Target, elongation factor 1-beta (possibly a single domain of it): MGNVVITAKIYADDPASFEDIKSSISRLGRLADSRIEDVGFGAKVLKVLIVMPDTAGGDIEEKLKAIKGVSQVQVEDVSLMA

Starting binder, a 122-residue nanobody: QVQLQESGGGLVQAGGSLRLSCAASGSTLTPFIAGWYRQAPGKEREFVATIFNSGSTKYADSVKGRFTISRDNAKNTVYLQMNSLKPEDTAVYYCAVLILSSGRGGRSYDYWGQGTQVTVSS

Modelled complex:
């Protein structure tokens, strides 16, 4: 049984949503790291590192997009861990 | 390739109003963000206003209550209504958009217009 490590950018119109979004991500897998960065245009992005079982990660982009408050998702990397 | 063209700038007396337009061509994708920036002579470019694809808006403190950003998706155009103009609003105004691609390794693309001059006389 292996894990996947996912790095992703999570966009929201309202940065106040990021705390609730982080809580929802923690229900999908282990939120190993997160930080908020400016992307210009008066907007911010939540960058996350998520660890989850490799059997659970097949539709991670769609699962992340379904979280309330998320307006866009860009998955940067998906890596396997033995 | 997206091209942005600003219009509606000009000379106006303090207290007056102008409406800037930013017409986009070359893409059918709705931008994640469209916005306005301005640059006065000898100063750095500064944020003015943003509208998200959801319709949510944000404004710089210096323009809140006087400027309104809006969008007409049918015309692929973003507007900046500028009321109660002050001499310190004098600048070149640029519109800009951020487009996000989807999928693994998705990219962001920012596009900028050429700018339109707004001059507010006292």
């Amino acid at each position: 049984m292996g894990n996947v490590v996912i790095t992703a950018k999570i966009y929201a119109d309202d940065p106040a949503s990021f705390e609730d979004i982080k809580s929802s991500i923690s229900r999908l897998g282990r939120l190993a790291d997160s930080r908020i960065e400016d992307v210009g245009f008066g907007a911010k992005v939540l960058k996350v590192l998520i660890v989850m079982p490799d059997t659970a990660g097949g539709d991670i982009e769609e699962k992340l997009k379904a979280i309330k408050g998320v307006s866009q998702v860009q998955v940067e990397d998906v890596s396997l861990m033995a | 390739q997206v091209q942005l063209q600003e219009s509606g700038g000009g000379l106006v007396q303090a207290g007056g109003s102008l409406r800037l337009s930013c017409a986009a061509s070359g893409s059918t994708l709705t931008p994640f963000i469209a916005g306005w920036y301005r640059q006065a002579p000898g100063k750095e470019r500064e944020f003015v206003a943003t509208i998200f694809n959801s319709g949510s808006t944000k404004y710089a403190d210096s323009v809140k209550g006087r400027f309104t950003i809006s969008r007409d998706n049918a015309k692929n155009t973003v507007y900046l209504q500028m009321n109660s103009l002050k001499p310190e609003d004098t600048a070149v105004y640029y519109c800009a958009v951020l487009i996000l691609s989807s999928g693994r390794g998705g990219r962001s693309y920012d596009y900028w217009g050429q700018g339109t001059q707004v001059t507010v006389s006292s």

The site is mostly β-strand, including the target's Tyr11 and its Gln72 to Val78 stretch, plus loops carrying Asp13 and Phe41. Target Phe41 sits among the binder's Ile33, Tyr37, Phe47, Thr50, Ala96 and Leu98, while CDR2 meets target Asp13 and CDR3 runs along the strand. Numbering is sequential along each chain, not an antibody scheme. All structures and binding effects here are computed estimates, untested by experiment.

The first mutant combines F32L, I33Y, F52N and G106Q. The original side chains rest on the target's Tyr11, Phe41 and Asp13/Ala43 respectively, while Gly106 grazes its strand. The result is predicted to bind more loosely than the starting design, which remains the running best. No reliable pose emerges, so the contacts cannot explain why.

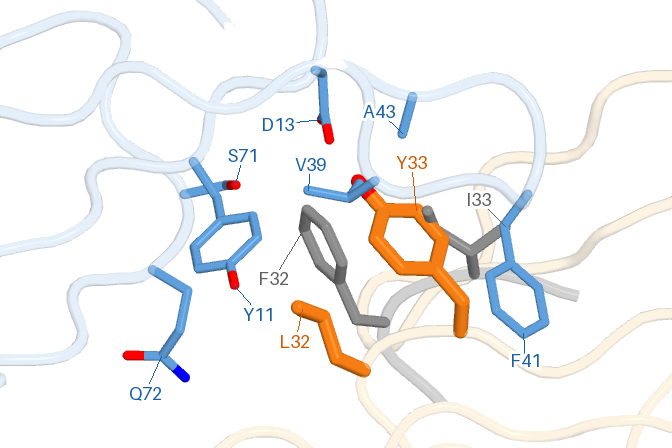
I33Y and F32L near target Tyr11, Phe41 and Ala43, with old side chains gray, new ones orange and target residues blue. In every panel, a dashed line is a polar contact in that particular model; the discussion ignores those that don't recur across predictions.

S56A removes the hydroxyl from a CDR2 serine lying against target Asp13. Introducing it leaves predicted affinity about unchanged, and it is not kept. Alanine makes the same contact, suggesting the hydroxyl contributes little here.

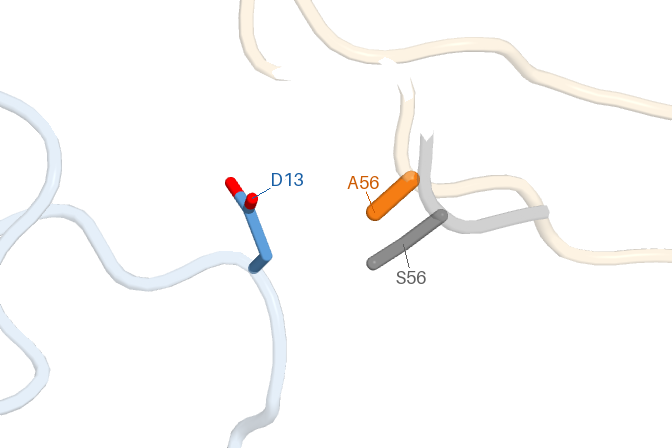
S56A beside target Asp13.

G103A and R104L alter CDR3, where Gly103 brushes target Val75 and Arg104 lies on target Val78, hydrogen bonding to its backbone. Computed affinity roughly matches the running best, which stands. Ala103 has no lasting contact and Leu104 settles on target Val75, so nonpolar packing may offset the lost bond.

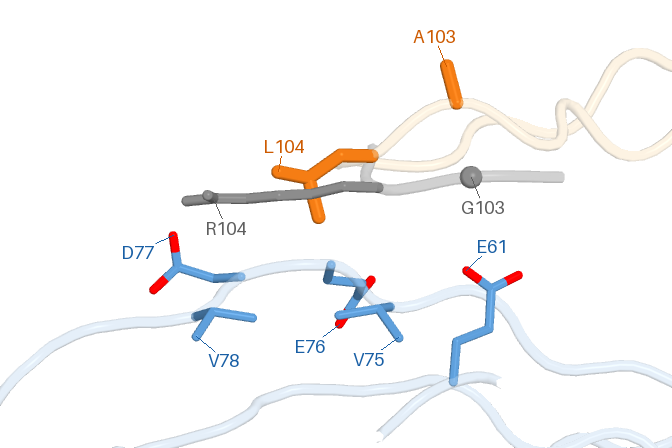
R104L and G103A with target Glu61, Val75 and Val78.

Next come L100Q and S102I. Leu100 nestles against the target's Tyr11, Gln72 and Gln74, while Ser102 has no stable partner. The resulting binder is predicted to be much looser and is dropped. Its pose is uncertain, but a polar amide plausibly suits that aromatic ring less well than leucine does.

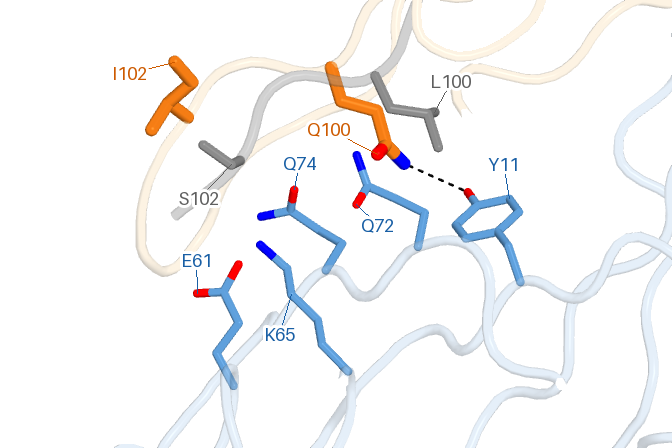
L100Q and S102I near target Tyr11, Glu61, Gln72 and Gln74.

I33Y returns alongside R107Y. Ile33 touches target Phe41, and Arg107 hydrogen bonds through its backbone to target Gln74. Introducing the pair increases predicted affinity, making this the running best. Tyr33 reaches target Ala43 as well as Phe41, Tyr107 keeps the backbone bond, and binder Lys58 now leans on target Gly42. The larger ring at 33 may cover the target's loop better, though neither substitution is isolated.

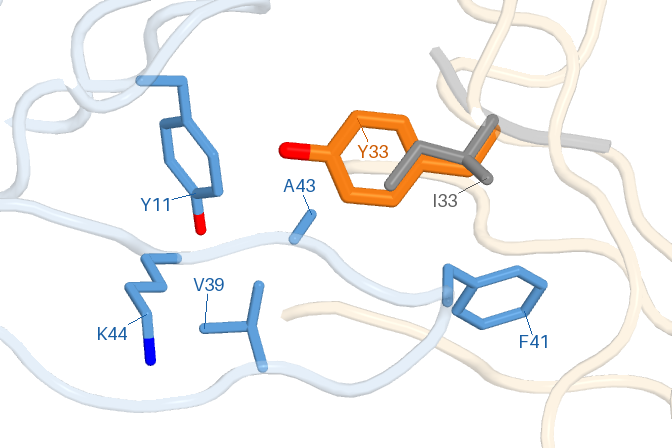
I33Y with target Phe41 and Ala43.

F32L is now tried alone, replacing a CDR1 ring that currently contacts target Tyr11, Ser71 and Gln72. Modeled affinity rises, and Leu32 is carried forward. It touches only Tyr11, but binder Ser56 gains a hydrogen bond to target Asp13, and binder Gly105 switches its backbone partner from target Val75 to Glu76. Perhaps the smaller side chain lets neighboring loops settle more comfortably.

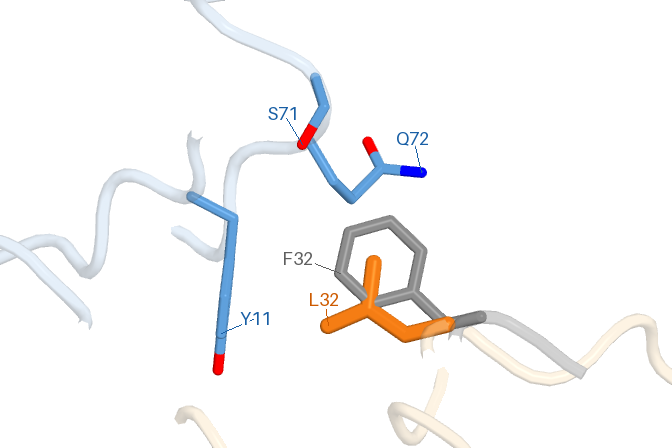
F32L beside target Tyr11, Ser71 and Gln72.

L100E and Y107H change the leucine on target Tyr11 and the tyrosine whose backbone bonds to target Gln74. This mutant is predicted to bind far more loosely and is discarded. Glu100 loses contact with Gln74, His107 hardly reaches it, and the binder's Ser56 bond to target Asp13 disappears. Partly burying a carboxylate at 100 is a likely cost.

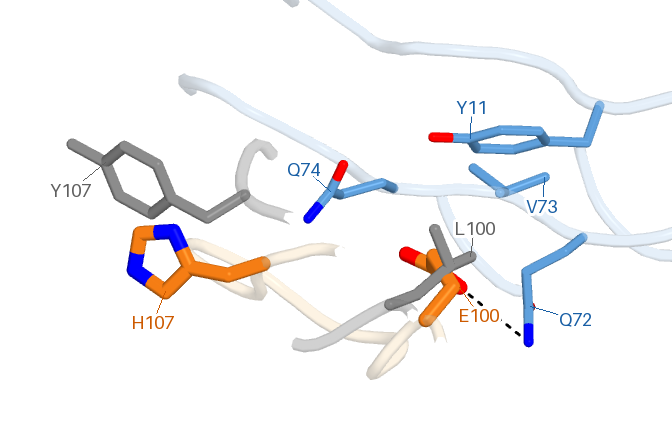
L100E and Y107H with target Tyr11, Gln72 and Gln74.

Y33L and Y107S replace both tyrosines, one covering target Phe41 and Ala43, the other bonded to target Gln74. Introducing them sharply decreases predicted affinity, so the tyrosines stay. Leu33 retains Phe41 but misses Ala43, and Ser107 keeps the backbone bond. Lost aromatic surface may be responsible, although the binder also loses a bond between Gly106 and target Lys9.

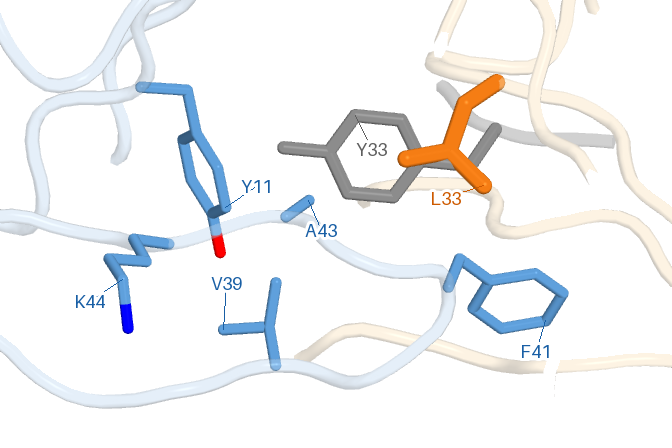
Y33L beside target Phe41 and Ala43.

Another mutant carries S54H, K58N, V97Y and D110W. Ser54 hydrogen bonds to target Asp13, Lys58 rests on target Gly42, and Val97 and Asp110 skim target Phe41. Computed affinity falls far below the running best, which is retained. No dependable pose results, so crowding around Phe41 by the new rings is only a guess.

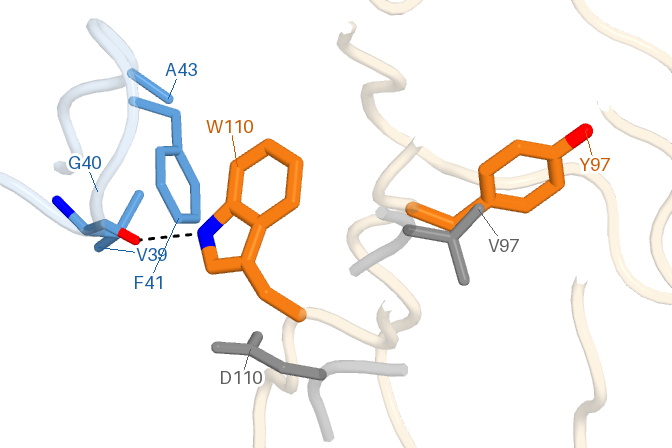
D110W and V97Y near target Val39, Gly40 and Phe41.

S54K, L98M, L100T and G105N replace residues that engage the target's Asp13, Phe41, Tyr11 and Glu76 backbone, respectively. The resulting binder is predicted to be looser and is set aside. Lys54 reaches target Ser71 and bonds to the backbone of target Val70, while Met98 adds target Val39. However, Thr100 trades its packing for a hydrogen bond to target Gln72, and Asn105 loses the backbone pairing. Those losses apparently outweigh the additions.

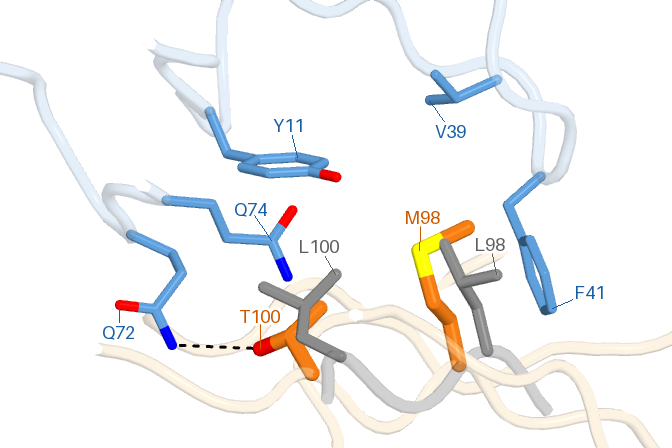
L100T and L98M with target Tyr11, Val39, Phe41 and Gln72.

L32I, F52N, L100F and S101R come together. Both leucines touch target Tyr11, Phe52 lies on target Asp13 and Ala43, and the Ser101 backbone bonds to target Gln74. Introducing the set greatly decreases predicted affinity, and none is kept. Without a trustworthy pose the cause is unclear, though F52N has now appeared in two mutants that fare this way structurally.

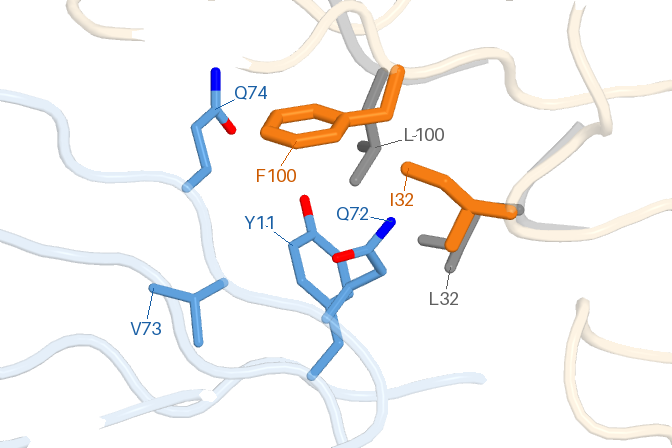
L100F and L32I near target Tyr11, Gln72 and Gln74.

Next are G35S, S101N, R104K and Y107S. Gly35 is at the edge of target Phe41, Arg104 rests on target Val75, and Ser101 and Tyr107 make backbone bonds to target Gln74. Modeled affinity decreases relative to the running best, which stands. Both bonds survive, but Lys104 loses its contact and binder Gly105 its pairing with target Glu76. Ser35 meets Phe41 as binder Thr50 stops packing there, hinting that this pocket has little spare room.

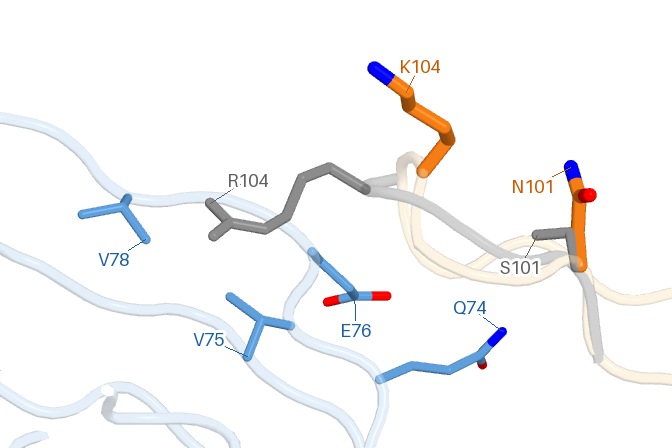
R104K and S101N along target Gln74, Val75 and Glu76.

Y33E, S56H, L100Y and G106V alter the binder's contacts with the target's Phe41, Asp13, Tyr11 and Lys9, respectively. This mutant is predicted to be a much looser binder and is dropped. It cannot be placed with confidence. A charge beside Phe41 and extra bulk at 100 are both plausible liabilities.

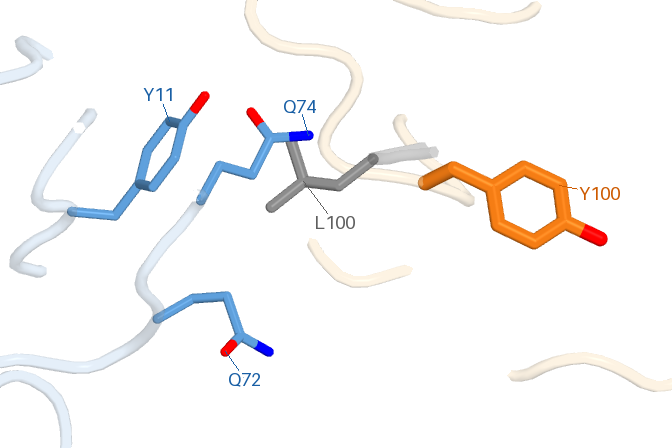
L100Y, laid onto the earlier design's pose, with target Tyr11, Gln72 and Gln74.

Y33A, G35V, S56G and Y107S follow. Tyr33 covers target Phe41, Gly35 borders it, Ser56 bonds to target Asp13 and Tyr107 to target Gln74. Introducing them lowers predicted affinity steeply, leaving the running best in place. The pose is again unresolved, but alanine may uncover Phe41 while valine crowds it.

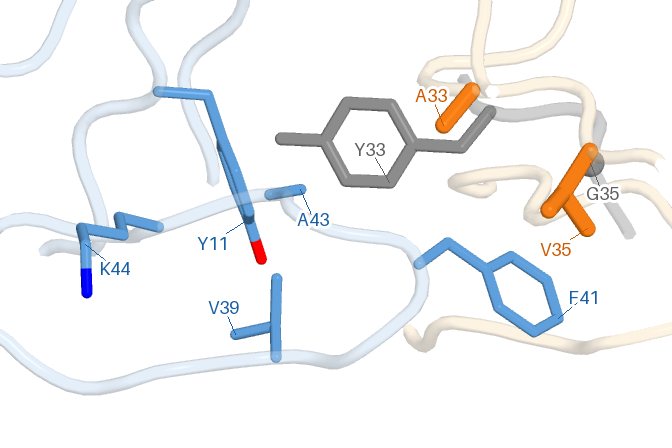
Y33A and G35V around target Phe41 and Ala43.

The next mutant has L29E, A34T, N53R and L100V. Leu29 and Asn53 lack steady partners, Ala34 grazes target Phe41, and Leu100 sits on target Tyr11, Gln72 and Gln74. Computed affinity increases, and all four join the running best. Val100 preserves that packing and adds a backbone bond to Gln72, while Arg53 bonds to the backbone of target Ser71. Glu29 and Thr34 add no contacts. Elsewhere, binder Gly103 gains a bond to target Glu61, while the bonds to target Glu76 and Lys9 lapse. Compact, strand-favoring valine may draw CDR3 closer, but the credit cannot be divided.

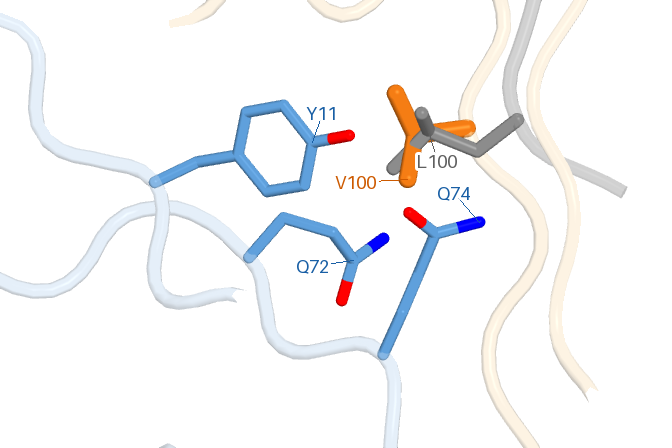
L100V with target Tyr11, Gln72 and Gln74.

V100H and Y107L change that valine, packed on target Tyr11 and bonded to target Gln72, and the tyrosine bonded to target Gln74. The resulting binder is predicted to be looser and is not adopted. His100 loses both Tyr11 and the backbone bond, and Leu107 only brushes Gln74, suggesting a poorer fit along the strand.

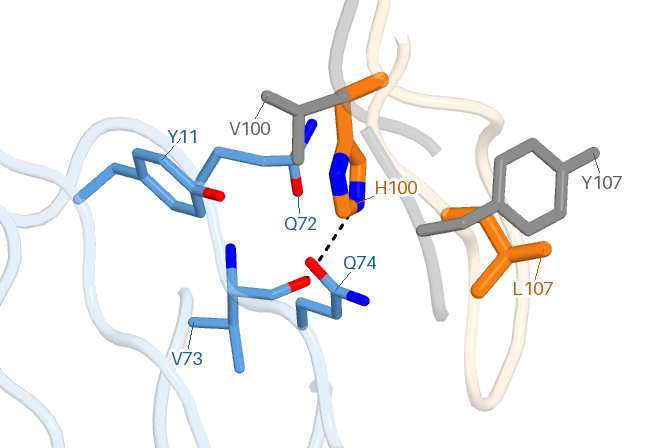
V100H and Y107L beside target Tyr11, Gln72 and Gln74.

T50E, R53T, L98F and S108G are combined. Thr50 and Leu98 flank target Phe41, with Thr50 also bonding to its backbone; Arg53 bonds to target Ser71, and Ser108 skims target Tyr11 and Gln74. Introducing them greatly decreases predicted affinity, so they are discarded. No convincing pose forms, though added charge and bulk could disrupt the Phe41 pocket.

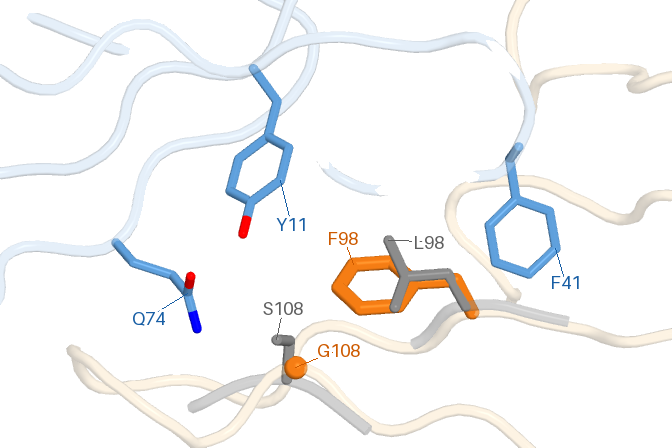
L98F and S108G, laid onto the earlier design's pose, near target Tyr11, Phe41 and Gln74.

S54N and Y107N replace hydrogen-bonding partners of target Asp13 and Gln74, respectively. Modeled affinity drops below the running best, which stands. Asn54 engages Asp13 through both backbone and side chain, but binder Ser56 loses its bond there and Asn107 scarcely meets Gln74. Richer contacts at one residue need not improve the whole interface.

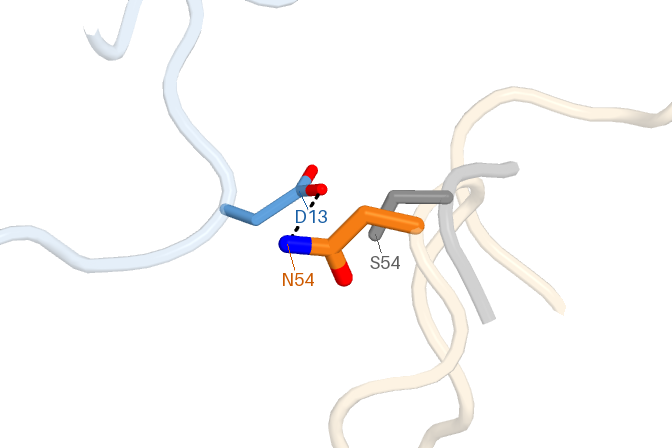
S54N beside target Asp13.

F52Y, S56E, R104I and Y107H change two residues on target Asp13, the arginine bonded to target Val78's backbone, and the tyrosine bonded to target Gln74. This mutant is predicted to bind about as tightly as the running best and is not kept. Tyr52 adds a bond to Asp13's backbone and Ile104 lies on target Val75 and Val78, while Glu56 and His107 lose their bonds. Gains and losses may cancel.

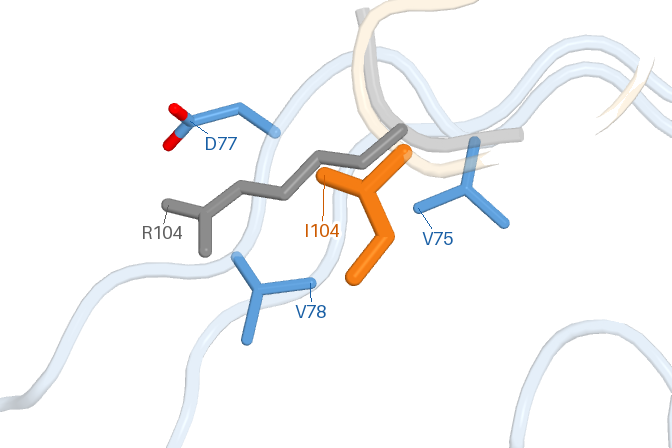
R104I with target Val75, Asp77 and Val78.

The overall best carries L29E, F32L, I33Y, A34T, N53R, L100V and R107Y. It is predicted to bind far better than the starting design, with moderate confidence in the modeled interface.

Final sequence: QVQLQESGGGLVQAGGSLRLSCAASGSTETPLYTGWYRQAPGKEREFVATIFRSGSTKYADSVKGRFTISRDNAKNTVYLQMNSLKPEDTAVYYCAVLIVSSGRGGYSYDYWGQGTQVTVSS

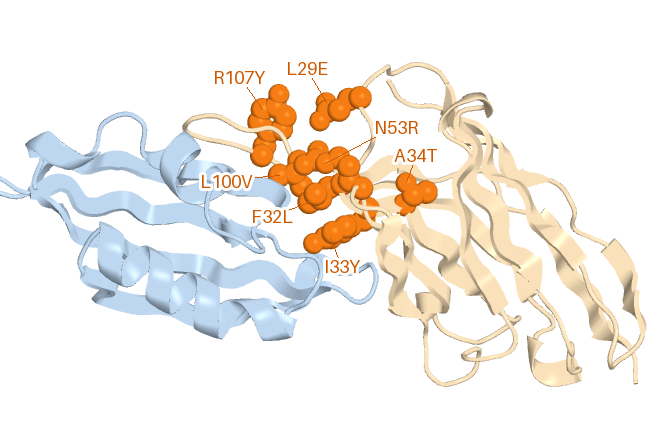
The final complex, with the target pale blue, the binder pale orange and side chains that differ from the start as orange spheres.

The predictions favor enclosing target Phe41 in a largely nonpolar pocket of binder Tyr33, Tyr37, Phe47, Thr50, Ala96 and Leu98, with Tyr37 and Thr50 also bonding to its backbone. Mutants that replace Tyr33 or add bulk or charge around this pocket fare poorly, although all carry other substitutions.

At target Tyr11, they favor modest aliphatic side chains: leucine at binder position 32, the only gain shown by a lone substitution, and valine or leucine at 100. Every mutant with a polar, charged or aromatic residue at 100 is predicted to be weaker.

Along the target's strand, the favored design uses backbone hydrogen bonds from binder positions 100, 101, 105 and 107, with Arg53 reaching target Ser71. Tyrosine is the best-supported choice at 107, though histidine appears in one neutral combination. Near target Asp13, the predictions favor an aromatic at binder position 52 over asparagine, and serine at 54. Binder positions 56 and 104 look more forgiving, with alanine at 56 and leucine or isoleucine at 104 appearing in mutants of about unchanged predicted affinity.